Mutating a minibinder against shikimate kinase

The target was shikimate kinase from Actinomycetaceae.

Target sequence: MTRKQIVLVGMPACGKSRVGRELAVALGLEHRDSDALIEESTGRKIPEIFSTDGEEYFRQLEEEVIERALAYPGVLSLGGGALTRKATRERLRDCFVVYIKAELPELLRRSQGSDRPLLAGDAQARLEELWEARKEYFPEVASLEVQTSSEPVTHVVEQILREIGEDDERDDSSQR

Starting binder sequence: QSEAYFRDLPASFDRRAQRAVREARANDDGERLADELDDINEEKELFNELWMLGYRDFLAWRRRNQ

Structure prediction before any mutation:
């Protein structure tokens, strides 16, 4: 039996990179990031793609990149807007999906430490807008929900590893 | 405010990553490098998301003011 693909979802800056890297190391797998795959496959930065080719083009490219990435074993972290595509949500049904929750105040604190924060004058309002648009998609696709703001990353990874082991056992039983 | 402004912001993450690699090699600190690169990637994702939202608002503003 081939192991389910492991996918990390969550708001931007929720901890997907650090959790994804450590989880992949623990499992002996590669960690991939959908935003990085988009930029690698096109040779272009995401803002350039978005502003030049438009939002719908970017979302379709993102969906296709995710589809191809899911053909290979590994841990895949999705960009925060990836779940707006229904086809992507449907594809995740066959995956072990971890929703990494982070409180909006924590995300806001991380946004204030960025080298080049947007000067729109209200990072909080923008993060709330992203959350309101996406908040129902995370629980829809999640196999497991974890929080990085209340636990060290190593404890979160250990929790995920335990749940992956339990999920593998359930899948084996149901095949009998 | 301008399209040039919105196009010029992303390059700093590459420069930070390259600087982090140089400093880690100088200090022989590979674990700190991995943590720092994770942080840079998290910030880059947040930046891209906020950038795309702000660019949509800019386009809407520009059409109303043409």
């Amino acid at each position: 039996m081939t192991r389910k693909q492991i996918v990390l979802v969550g708001m931007p800056a929720c901890g997907k990179s650090r959790v994804g890297r450590e989880l992949a190391v623990a499992l002996g797998l590669e960690h991939r990031d959908s935003d990085a795959l988009i930029e690698e496959s096109t040779g272009r930065k995401i803002p350039e793609i978005f502003s030049t080719d438009g939002e719908e083009y970017f979302r379709q490219l993102e969906e296709e990149v995710i589809e191809r990435a899911l053909a290979y074993p590994g841990v895949l972290s999705l960009g925060g807007g990836a779940l707006t595509r229904k086809a992507t949500r449907e594809r995740l049904r066959d995956c072990f999906v971890v929703y990494i929750k982070a409180e909006l105040p924590e995300l806001l604190r991380r946004s204030q430490g960025s080298d080049r924060p947007l000067l729109a004058g209200d990072a909080q309002a923008r993060l709330e807008e992203l959350w309101e648009a996406r908040k129902e998609y995370f629980p829809e696709v999640a196999s497991l929900e974890v929080q990085t703001s209340s636990e060290p990353v190593t404890h979160v990874v250990e929790q995920i590893l335990r749940e992956i082991g339990e999920d593998d056992e359930r899948d084996d039983s149901s095949q009998r | 405010q301008s399209e040039a402004y919105f196009r010029d912001l992303p390059a700093s993450f590459d420069r930070r990553a390259q600087r982090a690699v140089r400093e880690a090699r100088a200090n022989d600190d590979g674990e700190r490098l991995a943590d720092e690169l994770d942080d840079i990637n998290e910030e880059k994702e947040l930046f891209n998301e906020l950038w795309m939202l702000g660019y949509r608002d800019f386009l809407a503003w520009r059409r109303r003011n043409q």

All structures and effects on binding described here were predicted by computer, not measured in a laboratory.

According to the model, valine in place of Ala17, leucine in place of Asp35 and arginine in place of Asn41 together appeared to boost binding. Leu35 stayed against the target's Arg18, giving up a salt bridge to Arg21 but removing a negative charge near Glu22. Arg41 reached the target's Ser17 and Asp33, while Val17 made no lasting contact. No single mutation could be credited, and all three entered the working design.

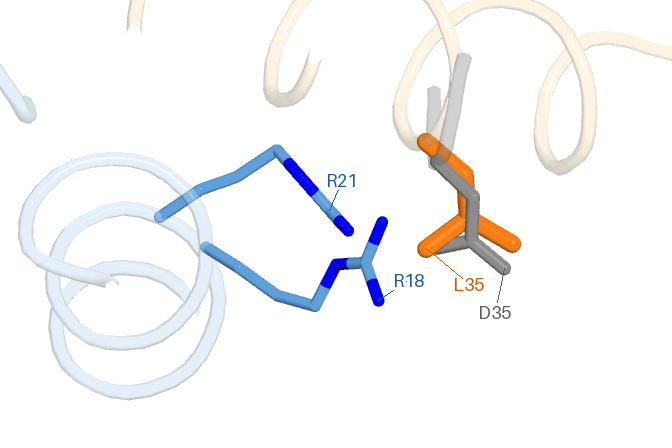
Leucine (orange) in place of Asp35 (gray), with the target's Arg18 and Arg21 (blue). Only one of the repeated predictions is pictured each time, with dashes for its possible hydrogen bonds; the text goes by what most predictions agree on, which may be fewer bonds.

In the computational screen, a variant with histidine in place of Asp38, leucine in place of Arg41 and glutamine in place of Glu42 was predicted to weaken binding greatly. Glu42 had hydrogen-bonded to the target's backbone at Ala13, Gly15, Lys16 and Ser17, whereas glutamine kept only the Gly15 bond. Such a cluster of backbone amides generally suits a negative charge. Asp38's salt bridge to the target's Arg21 also vanished, as did Arg41's packing. The variant was discarded.

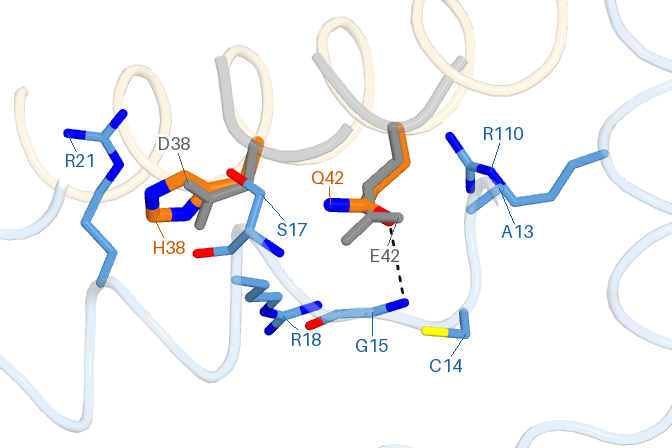
Glutamine in place of Glu42 and histidine in place of Asp38, near the target's Gly15, Ser17 and Arg21.

With aspartate in place of Glu42, arginine in place of Lys44 and phenylalanine in place of Leu50, predicted affinity stayed about where it was. The shorter Asp42 bonded only to the target's Ser17, and Arg44 preserved a salt bridge to its Glu39. The phenylalanine covered more nonpolar target surface, including Leu119, Leu127 and Leu130. Gains and losses may have cancelled, and the working design was unchanged.

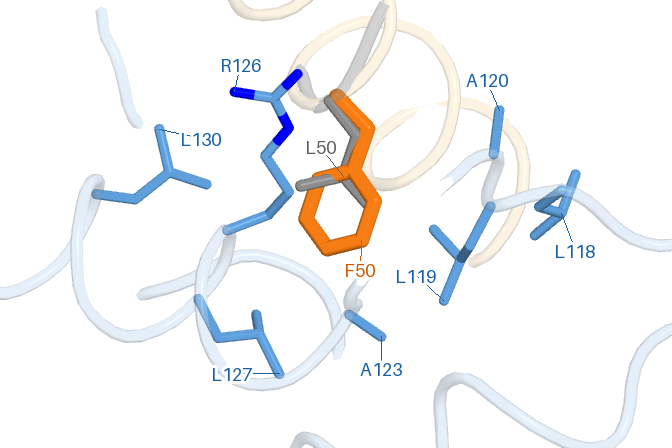
Phenylalanine in place of Leu50, among the target's Leu119, Arg126, Leu127 and Leu130.

Computed binding with serine in place of Leu33 and lysine in place of Gly54 improved greatly. Glycine had only grazed the target's Arg126, while lysine lay against Leu118 and Arg126 and formed a salt bridge with Asp122. Position 33 had no stable target contact before or after, although an indirect effect remained possible. Both mutations were carried forward.

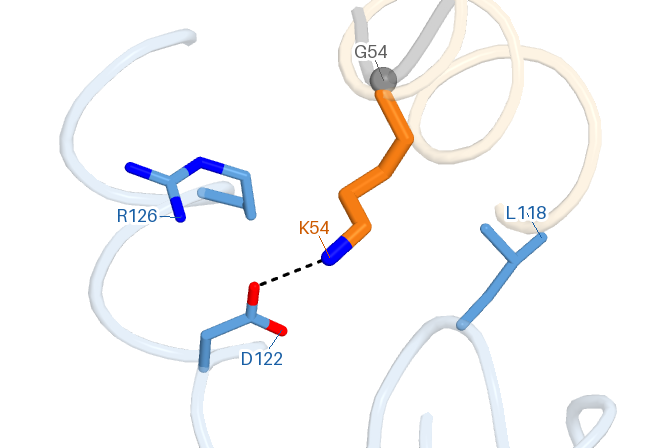
Lysine in place of Gly54, with the target's Leu118, Asp122 and Arg126.

In the predictions, glutamine in place of Asp38 and methionine in place of Asn48 appeared to compromise binding severely. Met48 touched more of the target, adding Asp35 and Ile46, but Gln38 lacked the salt bridge to the target's Arg21. Both variants that removed Asp38 had fared badly, suggesting that its charge mattered, though neither changed it alone. The pair was dropped.

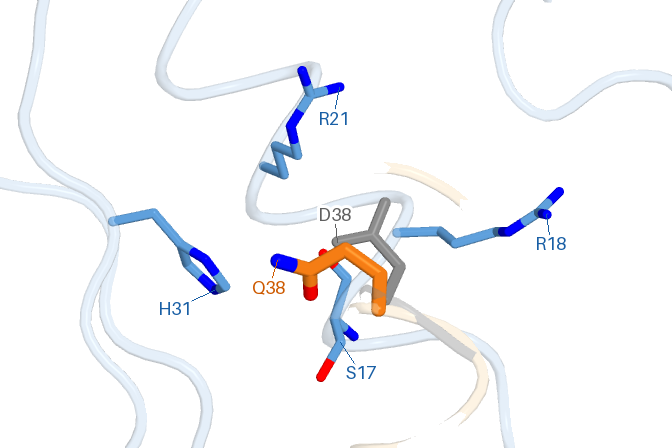
Glutamine in place of Asp38, beside the target's Ser17, Arg18 and Arg21.

Glutamate in place of Asp57 was predicted to leave binding essentially unchanged. The longer side chain formed a salt bridge with the target's Arg126 but also approached its Glu129, so repulsion may have offset attraction. Asp57 was retained.

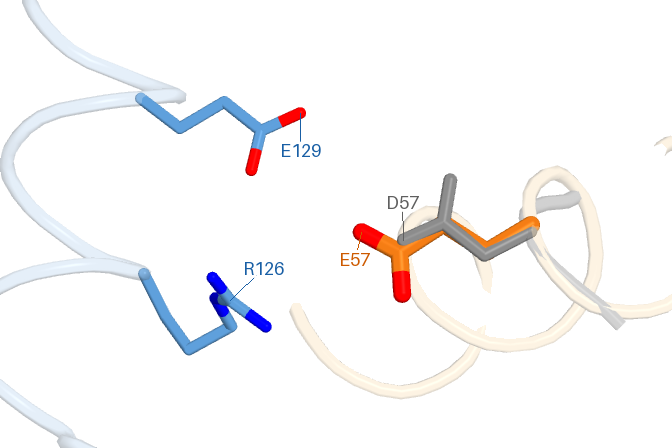
Glutamate in place of Asp57, near the target's Arg126 and Glu129.

With leucine in place of Arg16, isoleucine in place of Leu50 and glutamine in place of Tyr55, modelled affinity fell. Leu16 met the target's Arg116, and Ile50 added contact with its Ala123. Tyr55, however, had covered the target's Phe50 and Ser51, and glutamine reached only Phe50. Losing the aromatic ring was one plausible cause, and the variant was set aside.

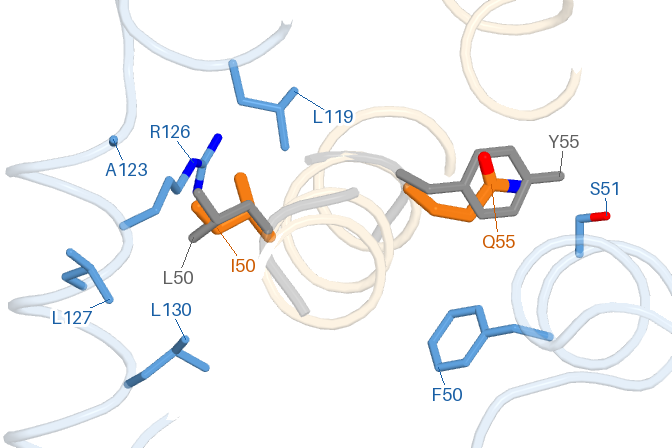
Isoleucine in place of Leu50 and glutamine in place of Tyr55, with the target's Phe50, Ser51, Leu119 and Arg126.

Predicted binding with alanine in place of Lys54 held roughly steady. Alanine lost the salt bridge to the target's Asp122 and most of the packing, so these seemed dispensable. The earlier gain may instead have come from replacing glycine, which tends to destabilize helices, or from Ser33. Lys54 stayed in the working design.

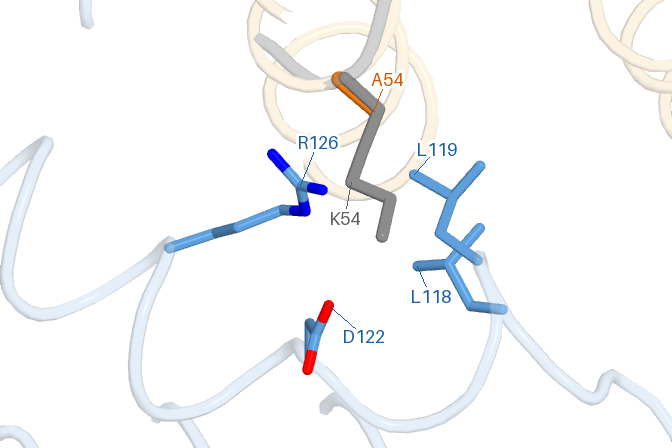
Alanine in place of Lys54, with the target's Leu119, Asp122 and Arg126.

According to the model, alanine in place of Pro10 appeared to boost binding. Both residues rested against the target's Pro47, so the contacts did not explain the gain. Position 10 lay in the binder's first helix, where alanine may have suited the backbone better than proline. The mutation was adopted.

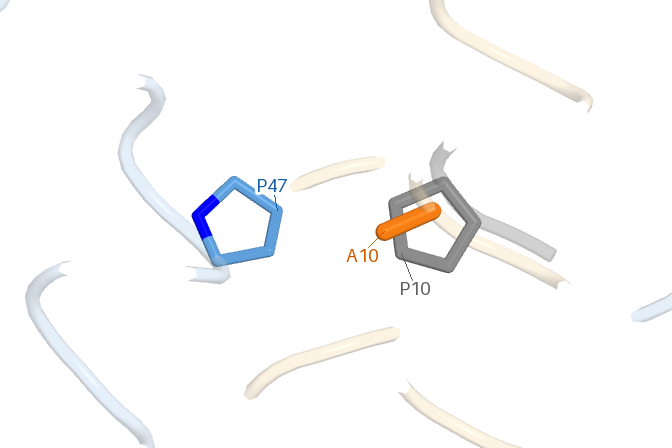
Alanine in place of Pro10, beside the target's Pro47.

In the screen, leucine in place of Tyr55 was predicted to weaken binding sharply. Leucine still touched the target's Phe50 but no longer its Ser51. Although some contacts formed elsewhere, the binder's Met52 lost the target's Ile46 and Phe58, and Ala10 lost Pro47. The broad tyrosine ring probably helped seat this whole nonpolar patch, and it was kept.

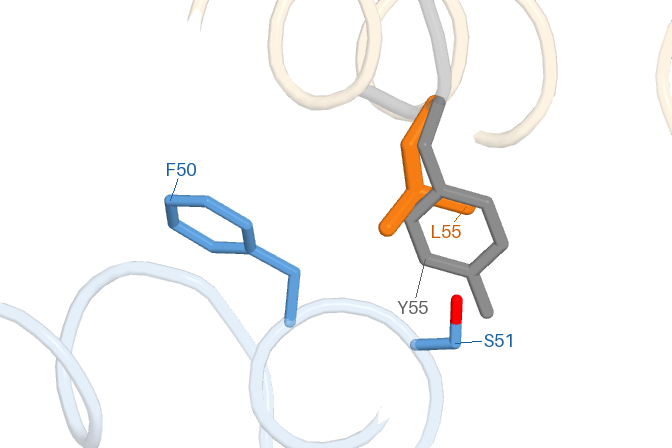
Leucine in place of Tyr55, with the target's Phe50 and Ser51.

With valine in place of Leu46, histidine in place of Leu50 and arginine in place of Tyr55, computed affinity fell steeply. Val46 exchanged some neighbours, and His50 brought a polar ring against the target's Leu119. Arg55 hydrogen-bonded to the backbone of the target's Ser51 but left its Phe50, and the binder's Met52 and Ala10 lost the same contacts as in the preceding variant. This again pointed to Tyr55, without excluding the other mutations. None was kept.

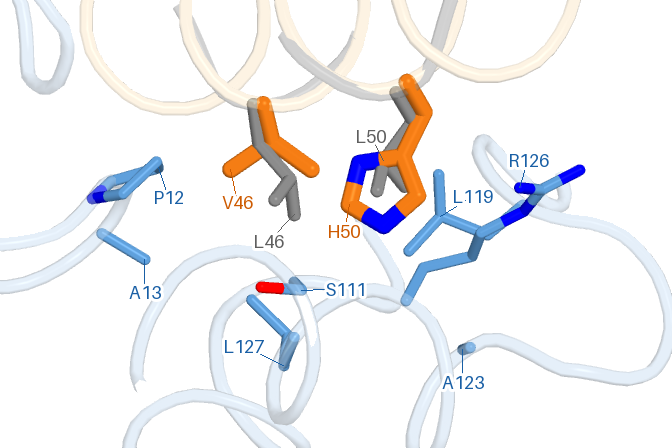
Valine in place of Leu46 and histidine in place of Leu50, near the target's Pro12, Ser111, Leu119 and Arg126.

Modelled binding with tyrosine in place of Glu42, leucine in place of Glu45 and aspartate in place of Leu53 worsened greatly. The binder could not be placed reliably, so its new contacts were unknown. Previously, Glu42 had gripped the target's backbone, Glu45 had paired with the target's Lys16, and Leu53 had lain against its Arg126, Glu129 and Leu130. Removing two well-matched acids while adding one beside Glu129 may have disrupted the site. The variant was rejected.

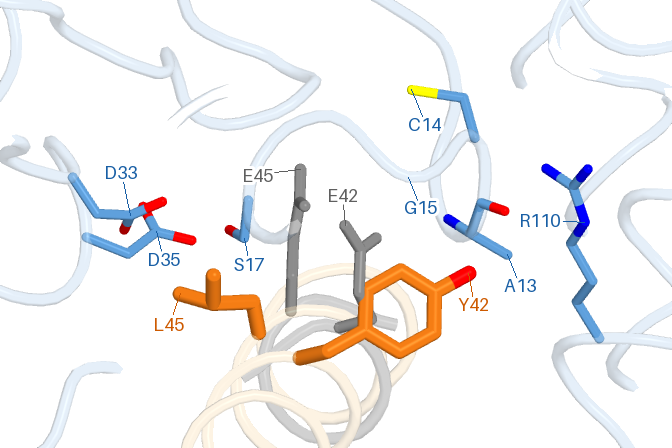
Tyrosine in place of Glu42 and leucine in place of Glu45, with the target's Ala13, Gly15, Ser17 and Asp35.

In the predictions, isoleucine in place of Leu9 appeared to compromise binding severely. Leucine had nestled against the target's Leu118, whereas isoleucine merely brushed Pro117 and Leu118. The binder's Ala10 and Lys54 also lost their partners. Branching nearer the backbone may have fitted poorly and shifted the first helix. Leu9 was retained.

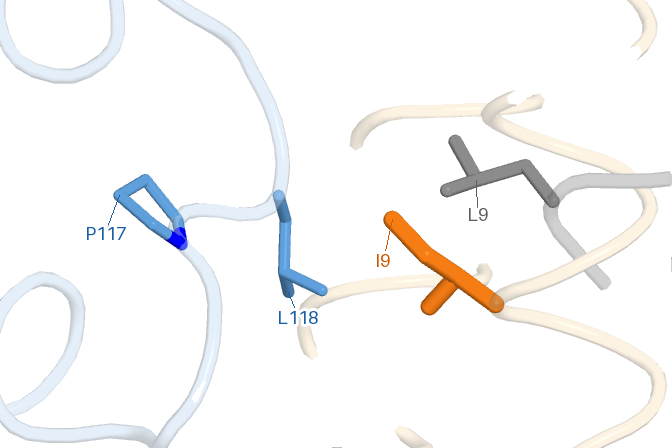
Isoleucine in place of Leu9, with the old binder overlaid on the new pose beside the target's Pro117 and Leu118.

Tyrosine in place of Arg16 and aspartate in place of Glu49 were predicted to leave binding about the same. Position 16 traded the target's Asp115 for Arg116. Asp49 lost hydrogen bonds to the backbone of the target's Gly80 and Gly81 but kept the salt bridge to Arg134, perhaps the more important interaction. Neither mutation was adopted.

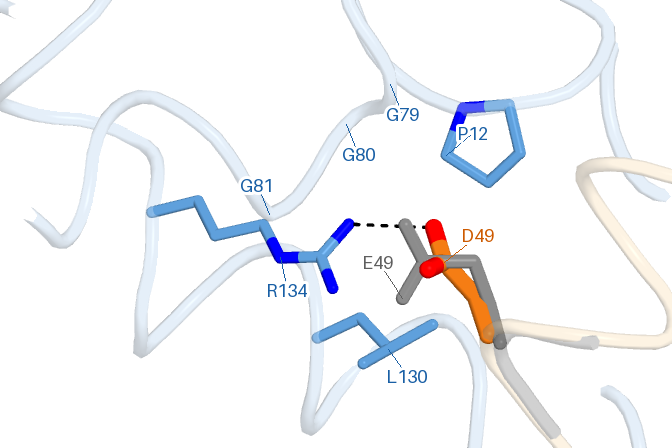
Aspartate in place of Glu49, near the target's Gly80, Gly81 and Arg134.

With leucine in place of Lys54, expected affinity stayed near where it was. Packing against the target's Leu119 and Arg126 replaced the salt bridge to Asp122, again suggesting that this position needed no charge. The working design kept its lysine.

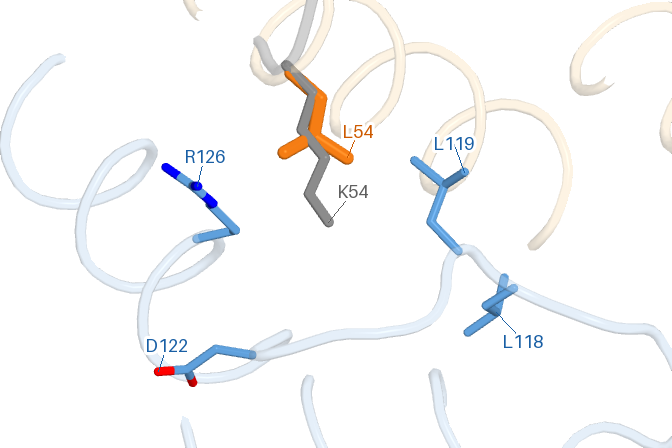
Leucine in place of Lys54, with the target's Leu119, Asp122 and Arg126.

The best design overall thus carried Ala10, Val17, Ser33, Leu35, Arg41 and Lys54. Its interface was modelled with confidence, and it was predicted to bind far better than the starting binder.

Final binder sequence: QSEAYFRDLAASFDRRVQRAVREARANDDGERSALELDDIREEKELFNELWMLKYRDFLAWRRRNQ

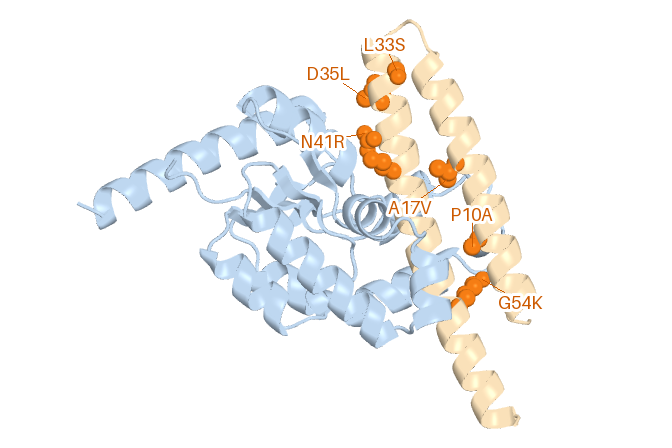
The final complex, with the target pale blue, the binder pale orange and the mutated side chains as orange spheres.

The predictions favored a binder whose second helix offered acids followed by nonpolar side chains. Asp38, Glu45 and Glu49 paired with the target's Arg21, Lys16 and Arg134, respectively, while Glu42 engaged its backbone between Ala13 and Ser17. The binder's Leu46, Leu50 and Leu53 supplied packing, and Trp51, Met52 and Tyr55 gathered around the target's Phe50. In the first helix, the model preferred leucine at position 9 and alanine at 10, while position 54 in the second accepted lysine, alanine or leucine. The clearest changes to avoid were isoleucine at 9 and loss of the tyrosine ring at 55. Combined mutations also argued against removing the acids at 38, 42 and perhaps 45, although shortening those at 42 and 49 appeared tolerable.